Q: What stands out at this site on the target, Siphovirus Gp157 from Fusobacteriaceae?

A: An exposed phenylalanine on a helix, with a second one turn away and glutamates on either side.

Q: Here is the target: MKAYEIMNGMIDTLDIFLESEQNEGDKENYEFVMEFLKEELQSKSSNIIKYIRNVSLEVEVLSQEEDRLEKLRKQKEKKVNSLKKYLTDILLNLDKNKIETELGNLGLRKSVSVAIDNLDLIPKKYIQKKIELVPDKRLLSEILKQGKNIKGVHLENKYSLQIR

And the starting design, an 89-residue minibinder: SELREREKRELLVLTDRLEREAKAARPGDVAPVKDALADVVSALEDYGVPSLSSLMAVAQYLVDTPPDEFNARQAERLAKFLRKQVRAQ

Predicted starting complex, target first:
């Protein structure tokens, strides 16, 4: 039995009690089942720790595989781009716009784009500013912990599981 | 009460058997305890005792627990508590 299944059983046990007549027998049953589930959680928690650690290791392995596959993908993309550039140079040197083949046609397509040589030389009327506002969470925390109120922020309790 | 006198007597026999099997259980030999638990679950289902439904769920949980994770002490505790609740019916 996994620890999360036991915790769901605690929620279900509370629901059963709330839907009951809540007489003395119902209260005694609720208390017995909750104490039973608490003891099962304590006795089974090492199994869930092992499970969490095993899944965490799987995540790490998958992350390493993603990194390896990403590097391979980027190498293949670079190869494709190099081959396209090489063929572009060949077509330009041969002064040809098109080569027909059984598998497809190779051709040059002209396009016009903006090349930025030096950003500092561009007149300011063609420059857009992007401003990012980031709250100073450290300062806000210090002030809020003193008991002061600040509009738009509050302290909230967060709990994190620690496995040692 | 939700139990007829015959049903009450039968449940008390089943809980006494469950307690005996739970006390006698050895690691790796829990089938007799699980069989007794299953008989308790079946009786509670047949008699339709809504007030004991949470205790039936505990019994079913113990039936479904793998033998190597099975805790006979918890089955014994259930038997003692269930006897108390059945007698109070």

How do they meet?

A: Every structure and outcome here is predicted, and no binding has been measured. The binder's third and fourth helices cover that phenylalanine, target Phe36, and its neighbor Phe32. Polar binder side chains reach target Glu28, Asn29, Glu39 and Glu40.

Q: Each trial alters the best design so far. Are Leu55 to Tyr and Leu62 to Val, in the binder's third helix, harmful or helpful?

A: Harmful, apparently, and the model cannot place the variant reliably. Leu55 lies against target Asn29 and Phe32, and Leu62 against Phe36. Tyrosine may crowd its spot, or valine fall short.

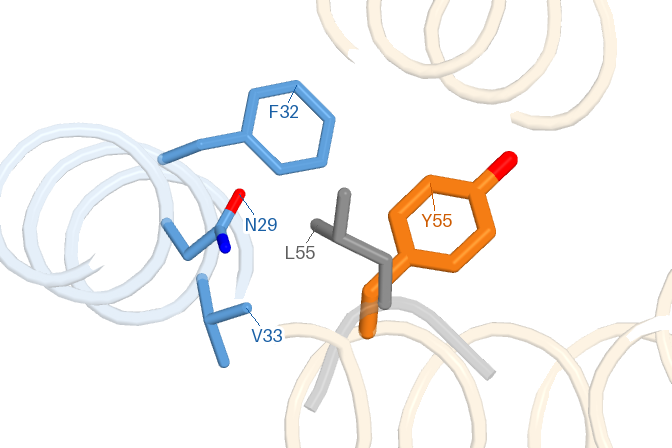
Leu55 to Tyr by target Asn29, Phe32 and Val33, with the old side chain gray, the new orange and the target blue. Each close-up shows one of several predicted models, with close polar atoms joined by dashes; the text follows the consensus of the predictions, so the two can differ.

Q: Does Gln74 to Val, in the fourth helix, strengthen binding?

A: No, predicted binding gets weaker, with an uncertain pose. Glutamine rests on target Phe36 and hydrogen-bonds to Glu40. Short, nonpolar valine probably cannot serve this acidic edge.

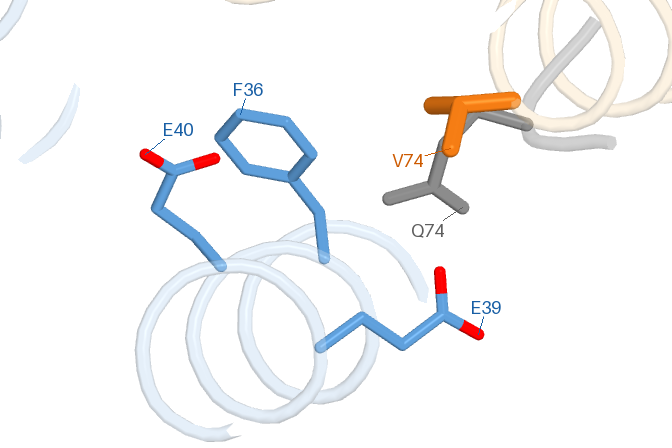
Gln74 to Val by target Phe36, Glu39 and Glu40.

Q: Might the Ala57 to Phe variant be expected to bind more poorly?

A: No; it should bind better, and Phe57 is kept. Alanine makes no lasting contact from the third helix, whereas the ring reaches target Gly9 and Leu37. Glycine's lack of a side chain probably leaves room for it. Binder Gln74 also switches from target Glu40 to Glu39.

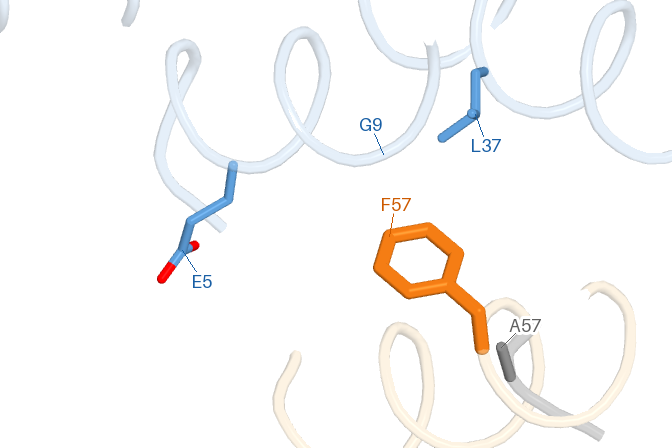
Ala57 to Phe by target Glu5, Gly9 and Leu37.

Q: Are Leu52 to Lys, Glu69 to Tyr, Phe81 to Trp and Gln85 to Met harmful or helpful?

A: Very harmful, the model suggests, and no dependable pose emerges. Tyrosine cannot keep loop residue Glu69's salt bridge to target Lys44, nor methionine readily replace Gln85's hydrogen bond to Asn29. Tryptophan also enlarges a fourth-helix ring lying on target Phe32. The blame cannot be divided.

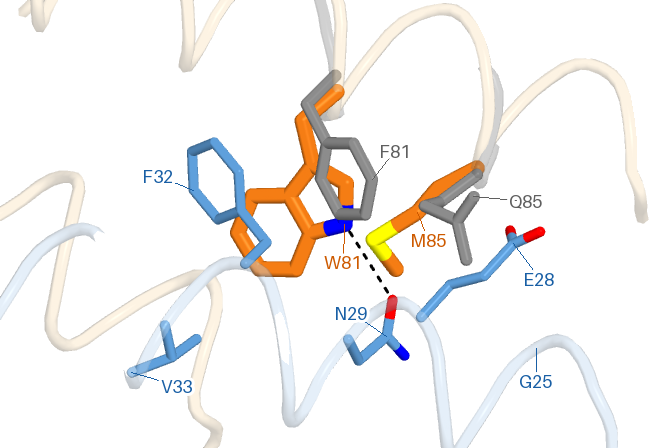
Phe81 to Trp and Gln85 to Met by target Glu28, Asn29 and Phe32.

Q: Do Ser51 to Ala and Leu55 to Phe strengthen binding?

A: No, computed binding gets much weaker, and the placement is doubtful. Loop residue Ser51 bonds to target Asn29 through its backbone, which alanine retains. That makes the bulkier ring at 55, beside target Phe32, the likelier cause.

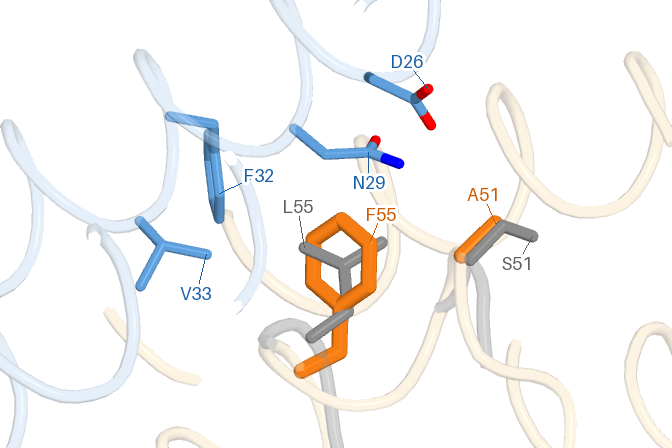
Leu55 to Phe and Ser51 to Ala by target Asp26, Asn29 and Phe32.

Q: Might Leu52 to Tyr with Leu78 to Lys be expected to bind more poorly?

A: Yes, far poorer binding is expected, without a settled pose. Leu52, in a loop, only grazes target Asn29, but Leu78 meets Phe32 from the fourth helix. A charge against that ring may be costly.

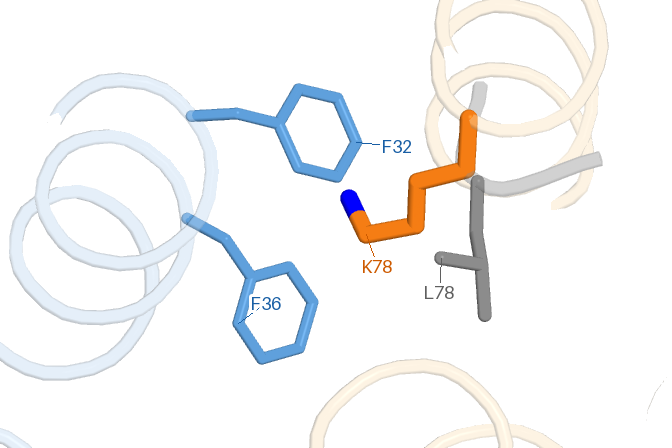
Leu78 to Lys by target Phe32 and Phe36.

Q: Are Ser53 to Thr and Phe81 to Arg harmful or helpful?

A: Strongly harmful, by prediction. Either residue at 53 just brushes target Ile16. Phe81 lies against target Glu28, Asn29 and Phe32; arginine still meets Phe32, salt-bridges to Glu28 and hydrogen-bonds to Asn29. These favorable-looking contacts do not explain the drop.

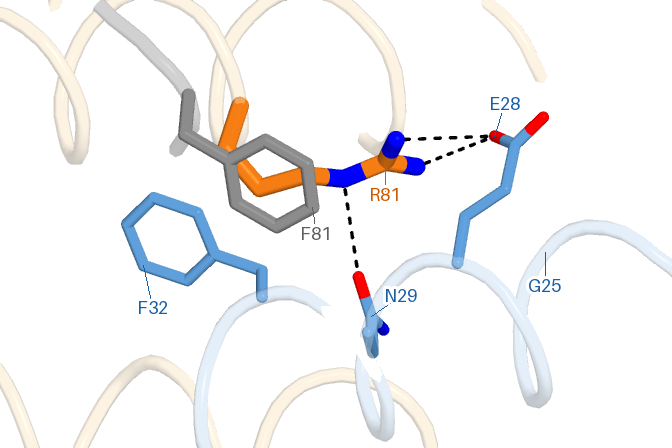
Phe81 to Arg by target Glu28, Asn29 and Phe32.

Q: Do Leu62 to Val and Phe81 to Ala strengthen binding?

A: No, modelled binding gets much weaker, and the arrangement is unclear. Both shrink side chains that cover the target's rings, Phe36 and Phe32 respectively, probably leaving gaps.

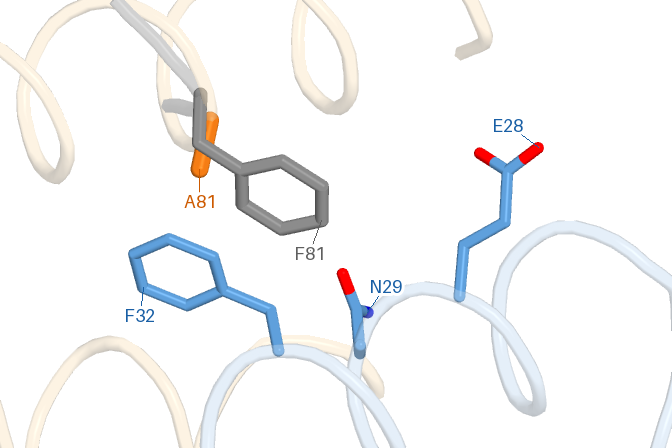
Phe81 to Ala by target Glu28, Asn29 and Phe32.

Q: Might Ser54 to Glu, Glu69 to Arg, Arg73 to Gln and Phe81 to Leu be expected to give poorer binding?

A: Yes, poorer binding is expected. Glu54 gains packing on target Ile16, but Arg69 replaces the salt bridge to Lys44 with a presumably repulsive like charge. Gln73 loses a faint contact with target Glu39, Leu81 misses Asn29, and binder Phe57 leaves Gly9 and Leu37.

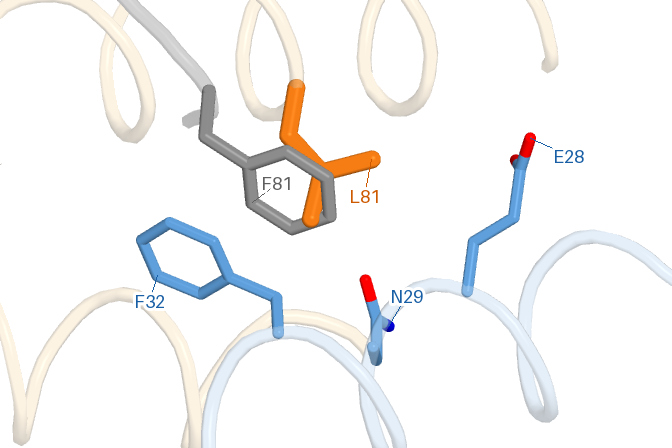
Phe81 to Leu by target Glu28, Asn29 and Phe32.

Q: Are Ser53 to Asp, Ser54 to Asn, Val58 to Met and Tyr61 to His, all in the third helix, harmful or helpful?

A: Helpful, apparently, and all four carry forward. Where Ser54 only skims the target, Asn54 hydrogen-bonds to Thr13's side chain and backbone and nestles against Ile16 and Asn29. Met58 adds target Phe32 to valine's contacts with Val33 and Phe36. His61 preserves tyrosine's contacts with target Phe36 and Glu40, trading Ile6 for Met1. Asp53 remains peripheral. No single substitution can be credited.

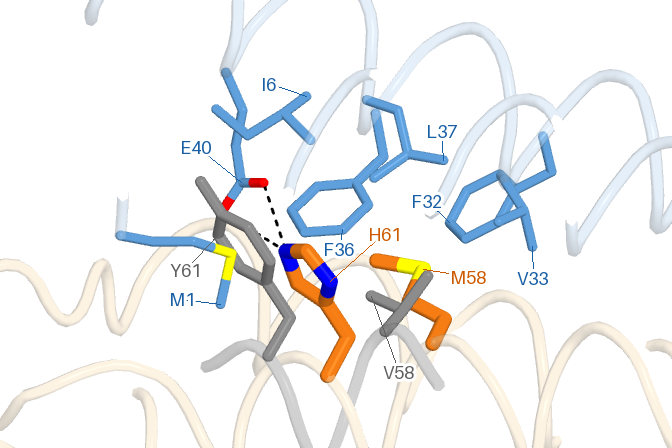
Tyr61 to His and Val58 to Met by target Met1, Phe32, Val33, Phe36 and Glu40.

Q: Do Leu62 to Met and Phe81 to His strengthen binding?

A: Yes, they strengthen predicted binding, and both are kept. Met62, like leucine, covers target Phe36. His81 keeps a ring against target Glu28 and Phe32 while hydrogen-bonding to Asn29. Arginine makes that bond too, so the compact ring may matter, or the gain may come from methionine.

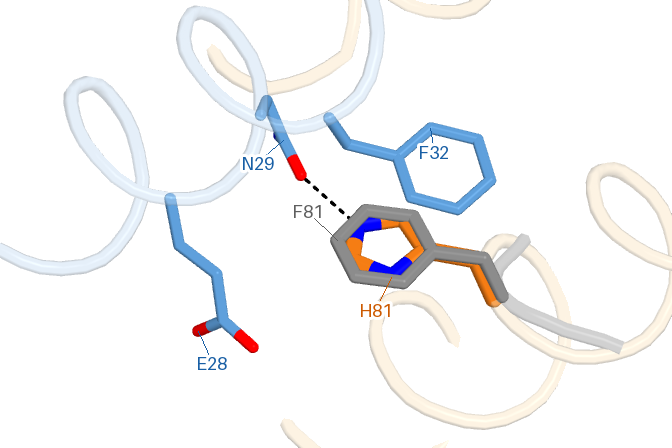
Phe81 to His by target Glu28, Asn29 and Phe32.

Q: Might Ser51 to Gly with Gln85 to His be expected to bind more poorly?

A: No; binding should be similar, so neither is adopted. Glycine retains the backbone bond to target Asn29. In the fourth helix, Gln85 merely rests on Asn29; His85 hydrogen-bonds to it and touches Glu28, but binder His81 loses its Glu28 contact.

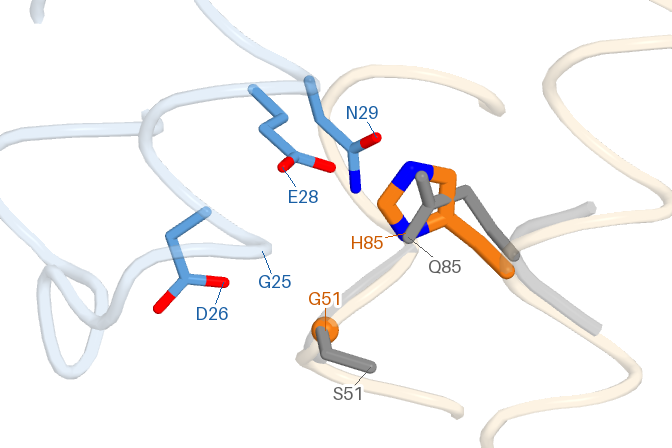
Gln85 to His and Ser51 to Gly by target Asp26, Glu28 and Asn29.

Q: Is Gln85 to His alone harmful or helpful?

A: Neither, apparently, and glutamine stays. His85 hydrogen-bonds to target Glu28 and Asn29, while binder His81 again gives up Glu28. The gain and loss may cancel.

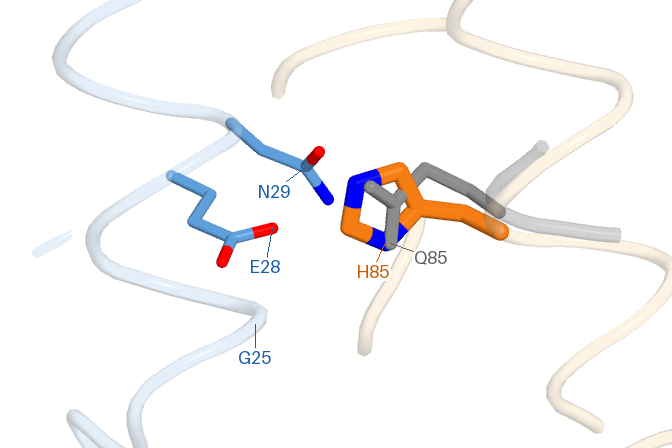
Gln85 to His by target Gly25, Glu28 and Asn29.

Q: Do Asn54 to Ser, Phe57 to Ala, Glu69 to Asp and Lys84 to Ser strengthen binding?

A: No, predicted binding gets far weaker, with no trustworthy pose. The first two shrink side chains spanning target Thr13, Ile16 and Val33. Asp69 shortens the reach to target Lys44, and Ser84 cannot salt-bridge to Glu28. Any could contribute.

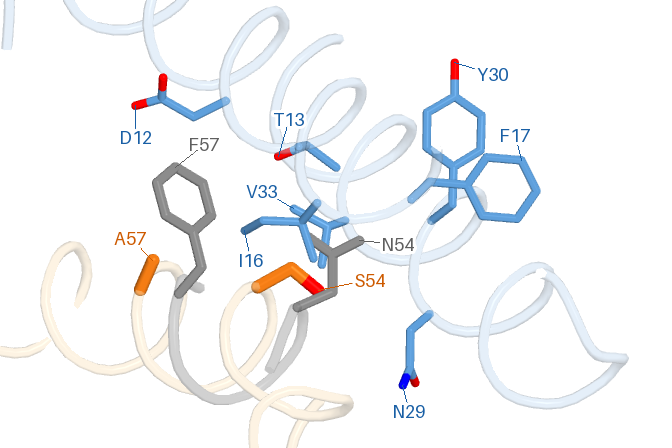
Asn54 to Ser and Phe57 to Ala by target Asp12, Thr13, Ile16 and Val33.

Q: Might the Arg77 to Lys variant be expected to bind more poorly?

A: No; binding should be similar, and arginine remains. Both lie on target Phe32 from the fourth helix. Lysine drops the salt bridge to Glu35, which seems dispensable or is offset as binder Leu78 settles onto Phe32.

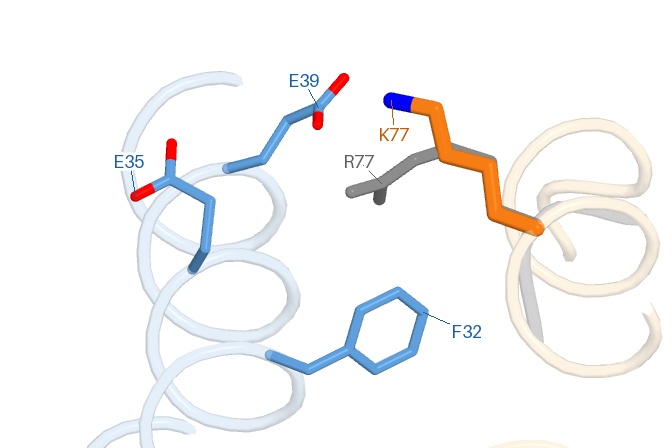
Arg77 to Lys by target Phe32, Glu35 and Glu39.

Q: Are Asp53 to Phe, Gln74 to Tyr, Arg77 to Trp and Leu78 to Tyr harmful or helpful?

A: Severely harmful, the model suggests, though it cannot position the variant with confidence. Three new rings may overcrowd the fourth helix where it faces target Phe32 and Phe36. They also replace the binder's partners for target Glu35 and Glu39.

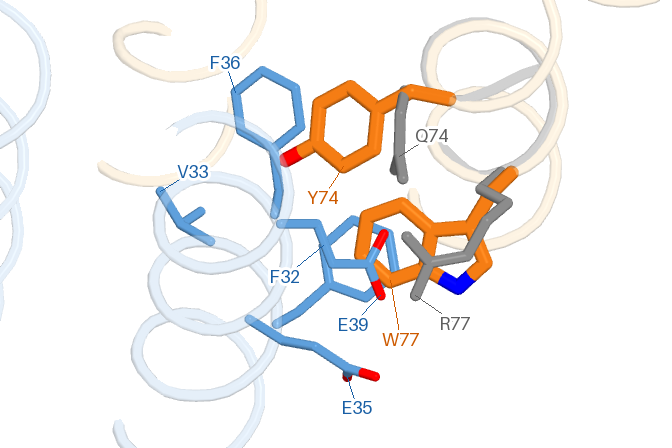
Arg77 to Trp and Gln74 to Tyr, overlaid on the earlier design's pose, by target Phe32, Glu35, Phe36 and Glu39.

Q: Does Asn54 to Ser alone strengthen binding?

A: No, computed binding gets much weaker. Serine touches only target Ile16, losing the hydrogen bonds to Thr13, and binder Phe57 slips off Asp12 and Thr13. Asparagine's amide appears to anchor this end of the helix.

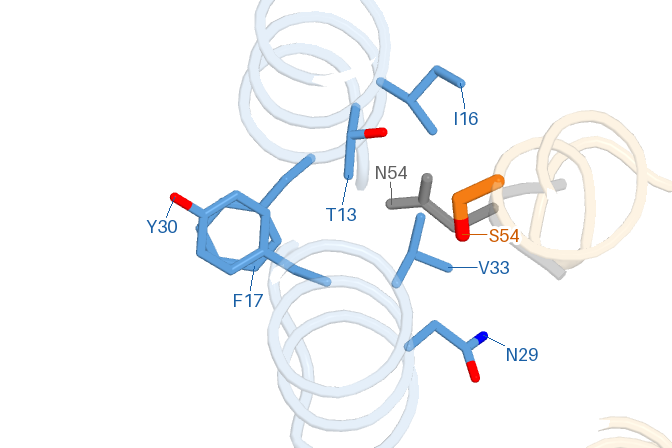
Asn54 to Ser by target Thr13, Ile16, Asn29 and Val33.

Q: Which design is best overall?

A: The one combining Asp53, Asn54, Phe57, Met58, His61, Met62 and His81. It has a confidently modelled interface and is predicted to bind far better than the start.

Its sequence is: SELREREKRELLVLTDRLEREAKAARPGDVAPVKDALADVVSALEDYGVPSLDNLMFMAQHMVDTPPDEFNARQAERLAKHLRKQVRAQ

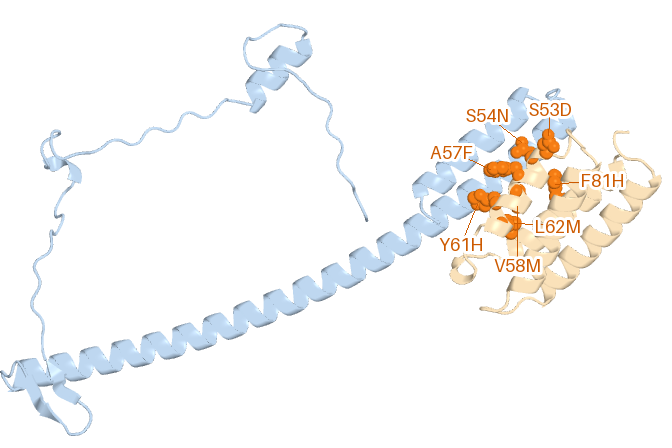
The final complex, with the target pale blue, the binder pale orange and the substituted side chains as orange spheres.

Q: What does this target want from a binder?

A: Most clearly, the predictions favor asparagine at binder position 54, bonding to target Thr13, and phenylalanine at 57, over Gly9. With support only from combined substitutions, they favor methionines at 58 and 62 and histidines at 61 and 81, around target Phe32 and Phe36. At the rim, they favor keeping Gln74 near target Glu39 and Glu69 opposite Lys44, while 51, 77 and 85 tolerate the substitutions Gly, Lys and His, respectively.

They argue against serine at 54 and valine at 74. Less certainly, they disfavor rings at 55, valine at 62, lysine at 78, a positive charge at 69, arginine or alanine at 81, and several bulky aromatics added to the fourth helix at once.